Nanobody substitutions against a Streptomyces DUF5133 protein

A lone cysteine, one helical turn from a tyrosine, marks the binding site on this target, a DUF5133 domain-containing protein from Streptomyces. The binder was a 119-residue nanobody.

Target sequence: MLIPHPAILRGLVEEYEALMAHKGDGPDAGRRRELRVQDLAYTLCVSTGTREVEKALARARDLLTAAREPAGVA

Starting nanobody: QVQLQESGGGLVQAGGSLRLSCAASGSLSKFFEVGWYRQAPGKLRELVAAITSGHGPNYADSVKGRFTISRDNAKNTVYLQMNSLKAEDTAVYYCNAKSFRDYRIYDYWGQGTQVTVSS

The predicted pose of the binder on its target:
Amino acid sequence: MLIPHPAILRGLVEEYEALMAHKGDGPDAGRRRELRVQDLAYTLCVSTGTREVEKALARARDLLTAAREPAGVA
Amino acid sequence: QVQLQESGGGLVQAGGSLRLSCAASGSLSKFFEVGWYRQAPGKLRELVAAITSGHGPNYADSVKGRFTISRDNAKNTVYLQMNSLKAEDTAVYYCNAKSFRDYRIYDYWGQGTQVTVSS
């Protein structure tokens, strides 16, 4: 299994969180948002080897934390 | 299967308050979003308020400052405190919860509770 580059994984998490923070107005906004949630949650689950989006987010954040540790810190 | 049961609806005078409750048959922690929708006769169902996981509540413009959504994870219950009620708030109010599991969004709805605001 290929683990995504941290920059790609960070982008996925950030886009998902932005989508969760904002609900659009108007008759089509809910449908477009739901389709976007489906796509992002699917990609997060596949990228992290999980089947639940909350577990995918937790794993993604752990992976991103590990990738950000400064060199020379034990 | 998750079941959602609303309660707390009824008849109230304009300016009054009601608190709606939505009891879930399972843990609220599995939902990425919980919320309240309403539908008045002859109108489309509309979002009233929602809590999205990891974020604060969102409200329809028509209810901001008057309604407050909250959740109690220990009781698996979502609340809608409705203050300063107006005739235009008259509707059936529906509890909604959304989860993503096994590569699908699951969308759960309660049966609804009637709120009637008399002027």
């Amino acid at each position: 299994m290929l683990i995504p580059h941290p920059a790609i994984l960070r982008g996925l998490v950030e886009e998902y969180e932005a989508l969760m923070a904002h609900k659009g107005d108007g008759p089509d906004a809910g449908r477009r948002r739901e389709l976007r949630v489906q796509d992002l949650a699917y990609t997060l689950c596949v990228s992290t080897g999980t089947r639940e989006v909350e577990k995918a987010l937790a794993r993604a954040r752990d992976l991103l934390t590990a990738a950000r540790e400064p060199a020379g810190v034990a | 299967q998750v079941q959602l049961q609303e309660s707390g609806g009824g008849l109230v005078q304009a300016g009054g308050s009601l608190r709606l409750s939505c009891a879930a048959s399972g843990s609220l922690s599995k939902f990425f979003e919980v919320g309240w929708y309403r539908q008045a006769p002859g109108k489309l169902r509309e979002l009233v308020a929602a809590i999205t996981s990891g974020h604060g509540p969102n409200y329809a413009d028509s209810v901001k400052g008057r309604f407050t959504i909250s959740r109690d994870n220990a009781k698996n219950t979502v609340y809608l405190q409705m203050n300063s009620l107006k005739a235009e708030d008259t509707a059936v109010y529906y509890c909604n919860a959304k989860s993503f599991r096994d590569y699908r969004i699951y969308d759960y709805w309660g049966q609804g509770t009637q709120v009637t605001v008399s002027s």

Numbering runs sequentially along each chain, without an antibody scheme. All structures and effects described here were computed, and none was measured. At the start, the binder's CDR3 lay against the target's Gln38, Tyr42 and Cys45, while CDR1 and CDR2 met the target around Met20. Every substitution was in the binder, and each trial was compared with the working design, the best up to that point.

Trial 1. H55N+Y103T greatly reduced predicted binding. Binder His55 had hydrogen-bonded to target Glu17, and binder Tyr103 had rested against the target's Tyr42, Cys45 and Arg51. The variant could not be placed reliably. Smaller side chains may have left either patch uncovered.

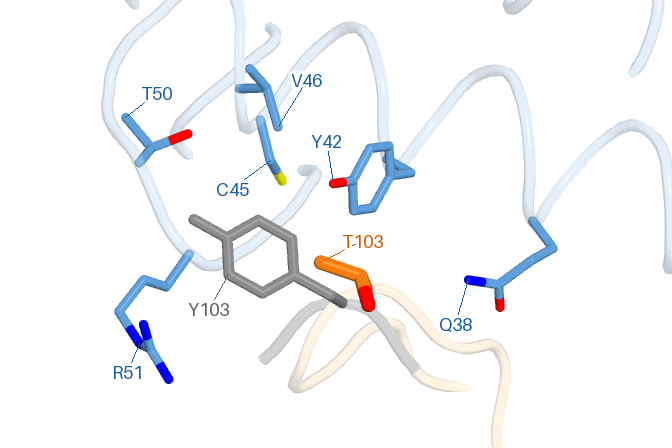
Y103T overlaid on the earlier pose near target Tyr42, Cys45 and Arg51, with the old side chain gray, the new one orange and target residues blue. Each close-up shows one of several predicted models, with close polar atoms joined by dashes; the description keeps to bonds found in a majority of the models.

Trial 2. With S53G+F100I+D102E+D107E, predicted binding was reduced. The binder lost the Ser53 hydroxyl that bonded to target Glu54 and the Phe100 ring that lay among target Ala41, Tyr42, Cys45 and Val53. Its acid paired with target Arg51 grew longer, as did the one near target Glu34. No dependable pose emerged to separate these effects.

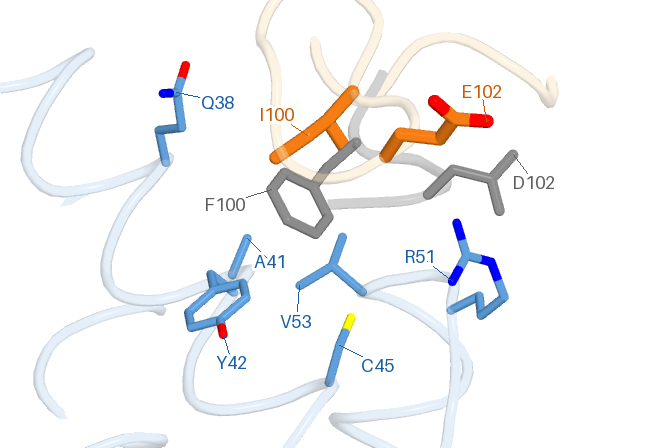
F100I and D102E beside target Tyr42, Cys45, Arg51 and Val53.

Trial 3. E33A+H55G+G56S+Y103F caused a large reduction in predicted binding. Binder Glu33 had formed salt bridges with target Lys23 and Arg33, which alanine cannot do, and glycine removed the ring beside target Glu17. Either loss could have mattered, but the new pose was uncertain.

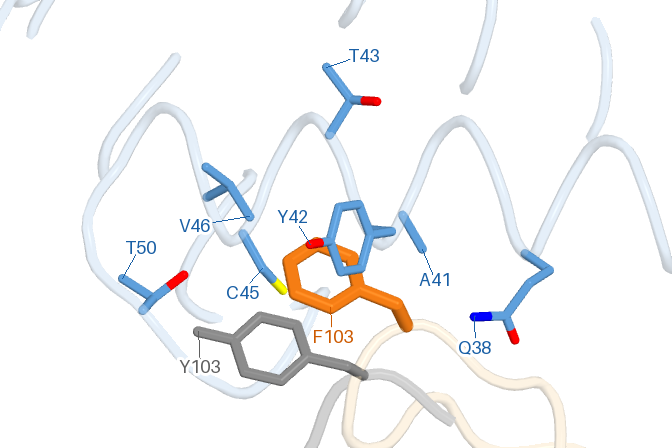
Y103F overlaid on the earlier pose beside target Tyr42, Cys45 and Val46.

Trial 4. S29R+F100I sharply reduced predicted binding. Binder Ser29 had only grazed target Glu54, whereas Phe100 had been well surrounded. Branched isoleucine may fit poorly where a flat ring lay, although the arginine was not ruled out and the pose was unresolved.

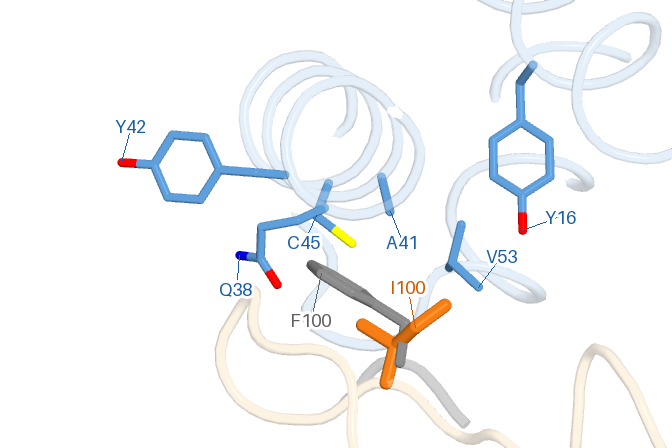
F100I overlaid on the earlier pose among target Ala41, Tyr42, Cys45 and Val53.

Trial 5. F32Y+F100Y improved predicted binding. Binder Tyr32 kept its predecessor's contacts with target Met20 and Val37 and also reached target Val53. Binder Tyr100 stayed in the same pocket, trading packing against target Tyr42 for a hydrogen bond to its backbone, while binder Tyr103 lost contact with target Arg51. Adding hydroxyls while keeping the rings probably extended an existing fit. Both substitutions entered the working design.

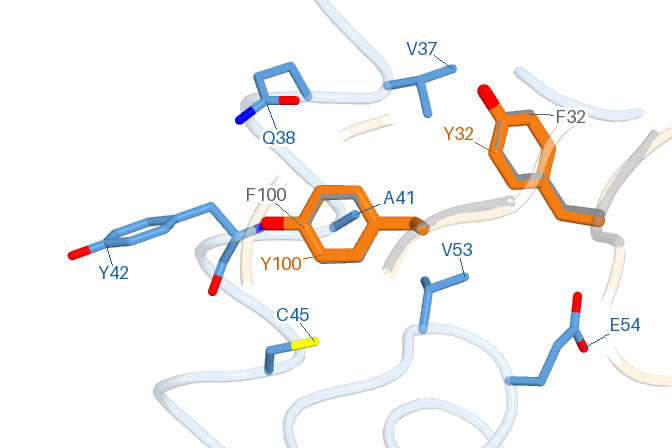
F100Y and F32Y with target Val37, Ala41, Tyr42, Cys45 and Val53.

Trial 6. Predicted binding was much reduced by F31V+Y100N. Binder Phe31 had been marginal, just brushing target Glu54. The likelier cause was at position 100, where small, polar asparagine could hardly cover the target's Ala41, Cys45 and Val53, but there was no trustworthy pose to check.

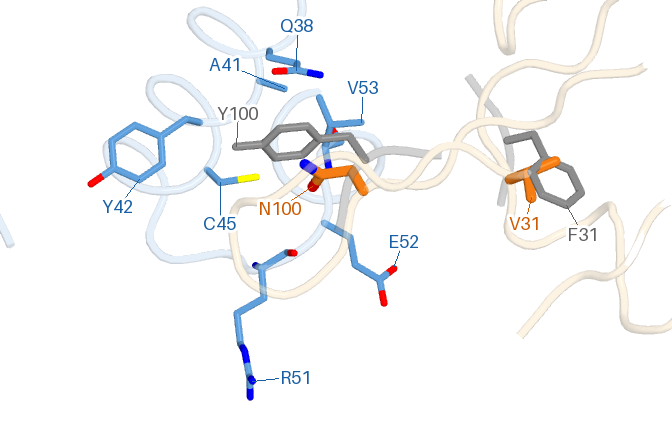
Y100N and F31V, shown with target Ala41, Tyr42, Cys45 and Val53.

Trial 7. F31L+G56S improved predicted binding. Binder Leu31 remained at the fringe of target Glu54, while Ser56 touched target Ala21, where glycine had made no lasting contact. Binder Tyr103 regained target Arg51, although His55 lost a hydrogen bond to target Glu17 and Glu33 lost its packing against target Lys23. The small added surface may have helped, and the pair was carried forward.

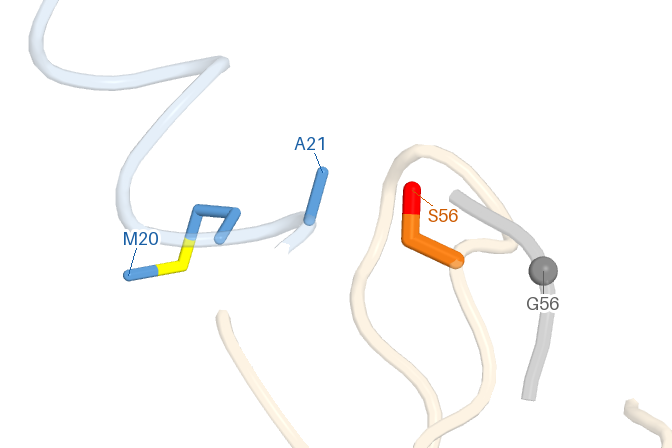
G56S next to target Met20 and Ala21.

Trial 8. S53R+R104S reduced predicted binding. Binder Arg53 replaced a hydrogen bond to target Glu54 with a salt bridge, and His55 regained contacts with target Glu17, Met20 and Ala21. Binder position 104 skimmed target Gln38 before and after. These apparent gains do not explain the decline.

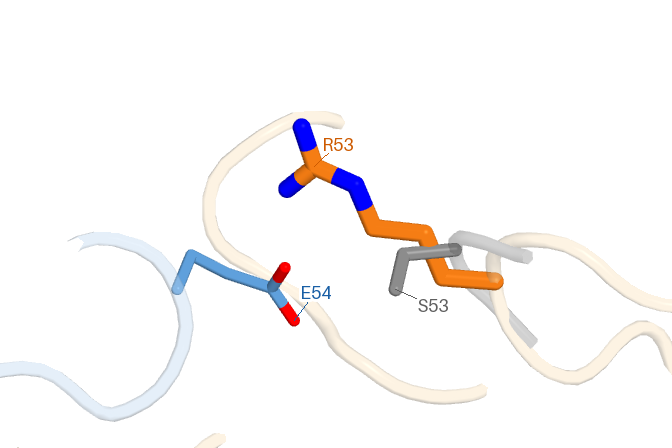
S53R beside target Glu54.

Trial 9. Y100F+R104K reduced predicted binding by a wide margin. Binder Phe100 occupied the pocket but could not hydrogen-bond to the backbone of target Tyr42, and binder Tyr103 slipped away from target Arg51. Lys104 was as peripheral as the arginine it replaced. The missing hydroxyl is a plausible cause, though it was not tested alone.

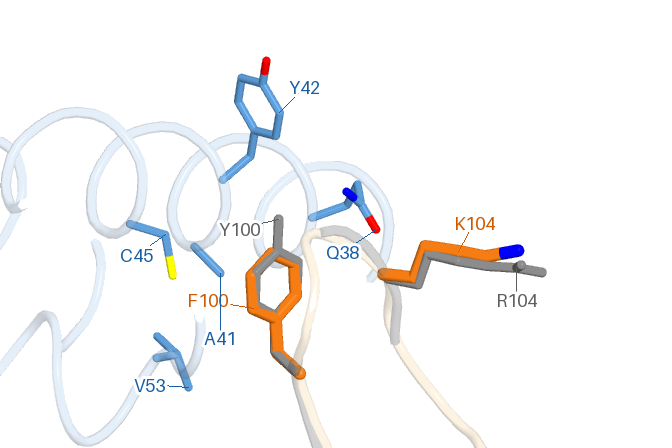
Y100F and R104K near target Gln38, Tyr42 and Cys45.

Trial 10. After N58V+R104L, predicted binding was greatly reduced. Binder Asn58 had lain against target Lys23 and hydrogen-bonded to its backbone, a bond that valine's side chain cannot make. Leucine also removed a charge at the edge of CDR3. The variant's placement was unreliable, so neither cause was confirmed.

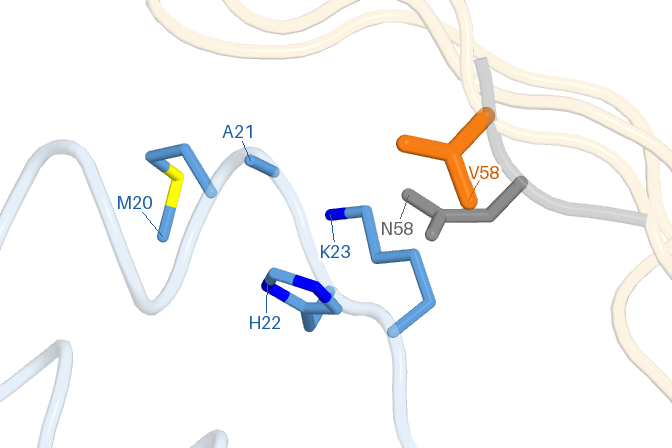
N58V beside target Met20, His22 and Lys23.

Trial 11. Y32S+Y100F produced a large reduction in predicted binding. Serine was probably too short to span the target's Met20, Val37 and Val53 as binder Tyr32 had, and position 100 again lost its hydroxyl. The modelled complex was too uncertain to interpret.

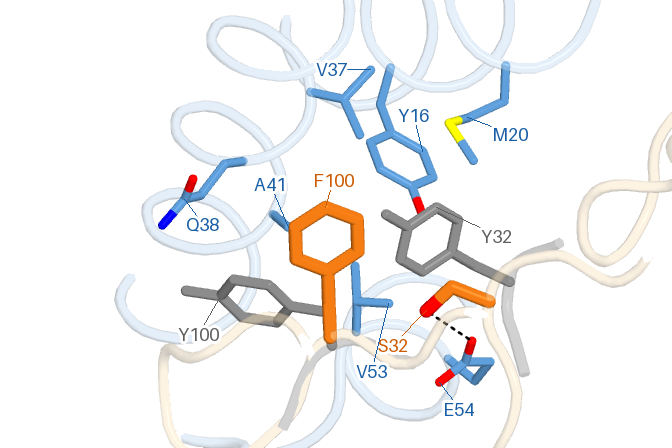
Y100F and Y32S with target Met20, Val37, Ala41 and Val53.

Trial 12. T52S+Y100F+R101L+D102S strongly reduced predicted binding. Binder Thr52 had touched target Met20, while Arg101 had made only glancing contact with target Arg51 and Glu52. No clear pose remained, but losing both the Tyr100 hydroxyl and the Asp102 salt bridge to target Arg51 could have loosened CDR3.

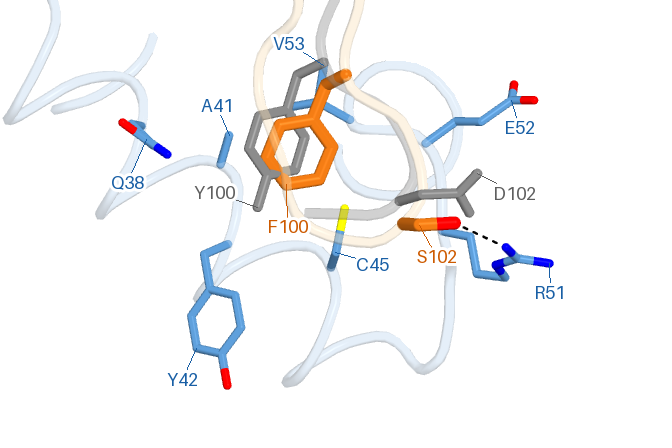
Y100F and D102S near target Tyr42, Cys45 and Arg51.

Trial 13. With Y32H+S53R+Y59V+I105L, predicted binding was heavily reduced. Binder Tyr32 and Ile105 had both met target Val37, so a more polar ring and a differently branched chain may have disturbed that shared patch. Ser53 had bonded to target Glu54, and Tyr59 had had no stable partner. The new pose was in doubt.

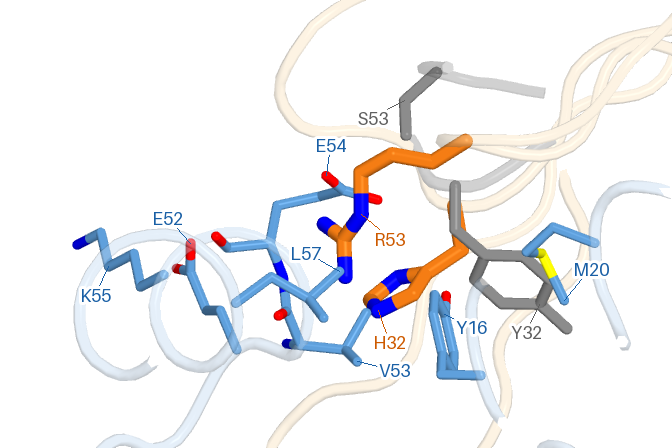
Y32H and S53R overlaid on the earlier pose near target Met20, Val53 and Glu54.

Trial 14. T52S+G54R+P57T+Y103F improved predicted binding. Binder Ser52 retained target Met20, Thr57 brushed target Ala21, and Arg54 lay against target Arg61 despite their like charges. Binder Phe103 kept only target Tyr42, giving up Gln38, Cys45 and Arg51. Meanwhile binder Ser56 gained target Met20 and Asn58 gained target His22, suggesting that CDR2 sat more snugly once its glycine and proline were replaced. All four joined the working design, with no single one shown to be responsible.

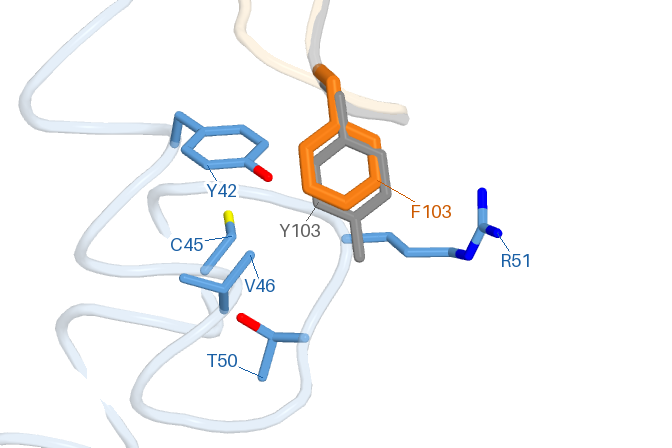
Y103F beside target Tyr42, Cys45 and Arg51.

Trial 15. R54Y+F103I greatly reduced predicted binding. Binder Tyr54 removed the charge repulsion, hydrogen-bonded to target Arg61 and reached target Leu57, while Ile103 still touched target Tyr42. The contacts do not account for the result, although isoleucine may suit that tyrosine less well than a ring does.

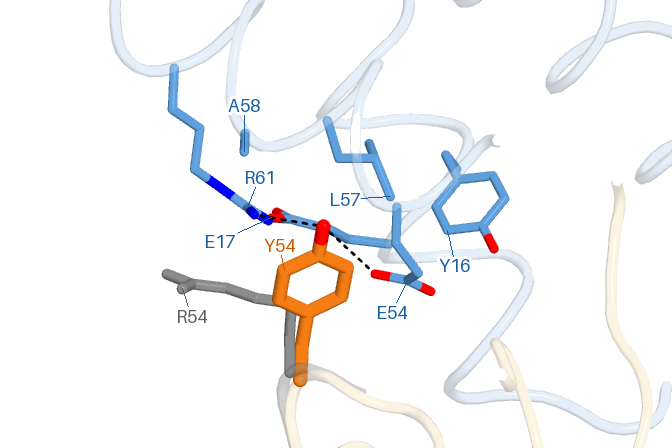
R54Y near target Leu57 and Arg61.

Trial 16. Predicted binding was sharply reduced by S52Y+Y59E. Binder Tyr52 kept target Met20 and reached target Arg33, but Ser56 lost its contact with Met20, and Asn58 lost both its hydrogen bond to the Met20 backbone and its contact with target His22. Binder Glu59 gave up a faint contact with target Lys23. The bulky ring may have pushed neighbouring CDR2 residues away.

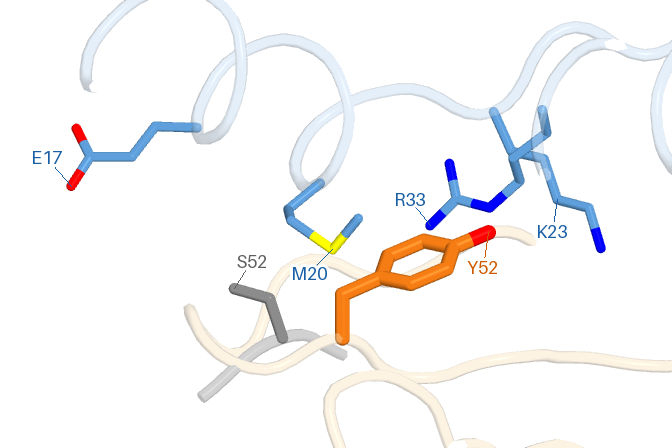
S52Y among target Glu17, Met20, Lys23 and Arg33.

Trial 17. T57V+Y100Q led to much reduced predicted binding. Binder Thr57 had hardly met target Ala21, so suspicion fell on position 100. Glutamine can hydrogen-bond but offers no broad face to target Ala41, Cys45 and Val53. The pose could not be established.

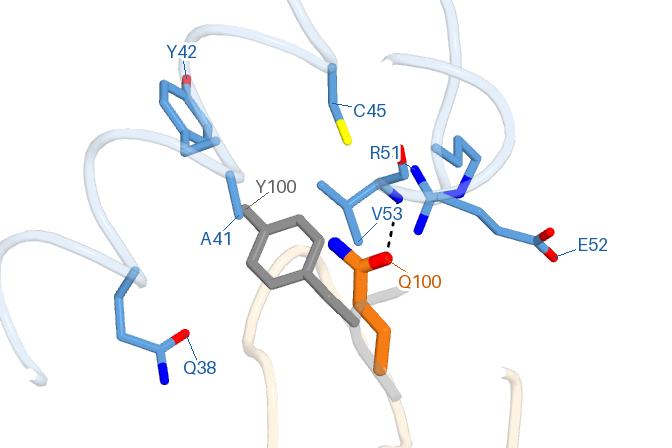
Y100Q among target Ala41, Tyr42, Cys45 and Val53.

Trial 18. Y100V+D102H also reduced predicted binding greatly. Valine was probably too small for the binder's Tyr100 pocket, and histidine lacked the negative charge with which Asp102 had paired with target Arg51. Again, no reliable placement was found.

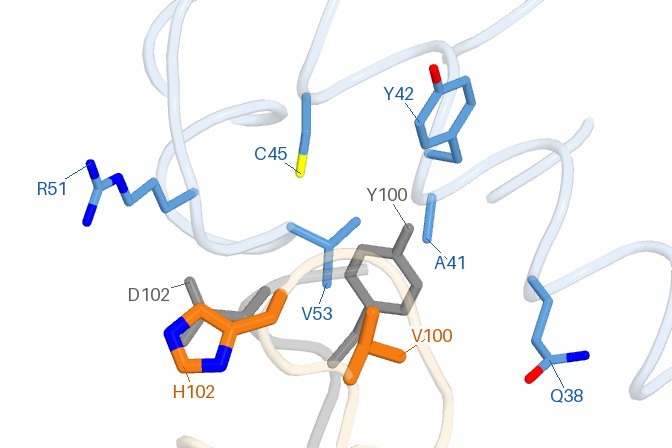
Y100V and D102H near target Tyr42, Cys45, Arg51 and Val53.

The best design came from trial 14 and carried F31L+F32Y+T52S+G54R+G56S+P57T+F100Y+Y103F. Its predicted binding was greatly improved over the start, and its interface was modelled with confidence.

Final nanobody: QVQLQESGGGLVQAGGSLRLSCAASGSLSKLYEVGWYRQAPGKLRELVAAISSRHSTNYADSVKGRFTISRDNAKNTVYLQMNSLKAEDTAVYYCNAKSYRDFRIYDYWGQGTQVTVSS

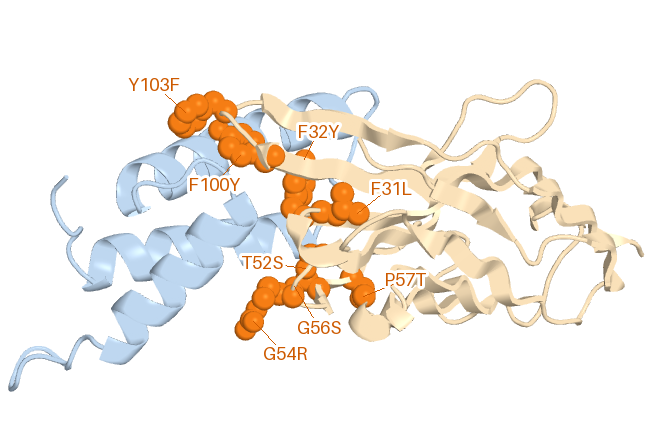
The final complex, with the target pale blue, the binder pale orange and side chains that differ from the start as orange spheres.

The predictions favored tyrosine at binder position 100, with its ring against target Gln38, Ala41, Cys45 and Val53 and a hydrogen bond to the backbone of target Tyr42. They also favored Tyr32 across target Met20, Val37 and Val53, Asp102 paired with target Arg51, and an aromatic residue at 103 against target Tyr42. Binder Ile105 beside target Val37, and Glu33 paired with target Arg33, were retained throughout.

In CDR2, the predictions favored small polar side chains: Ser52 and Ser56 against target Met20, Ser53 bonded to target Glu54, and Asn58 bonded to the target backbone near Met20. Changes to avoid were non-aromatic residues at binder position 100, smaller ones at 32, bulk at 52 or 53, and loss of the acid at 102. A new salt bridge or a relieved charge clash did not guarantee better predicted binding. Every trial combined substitutions, so these preferences remain inferences.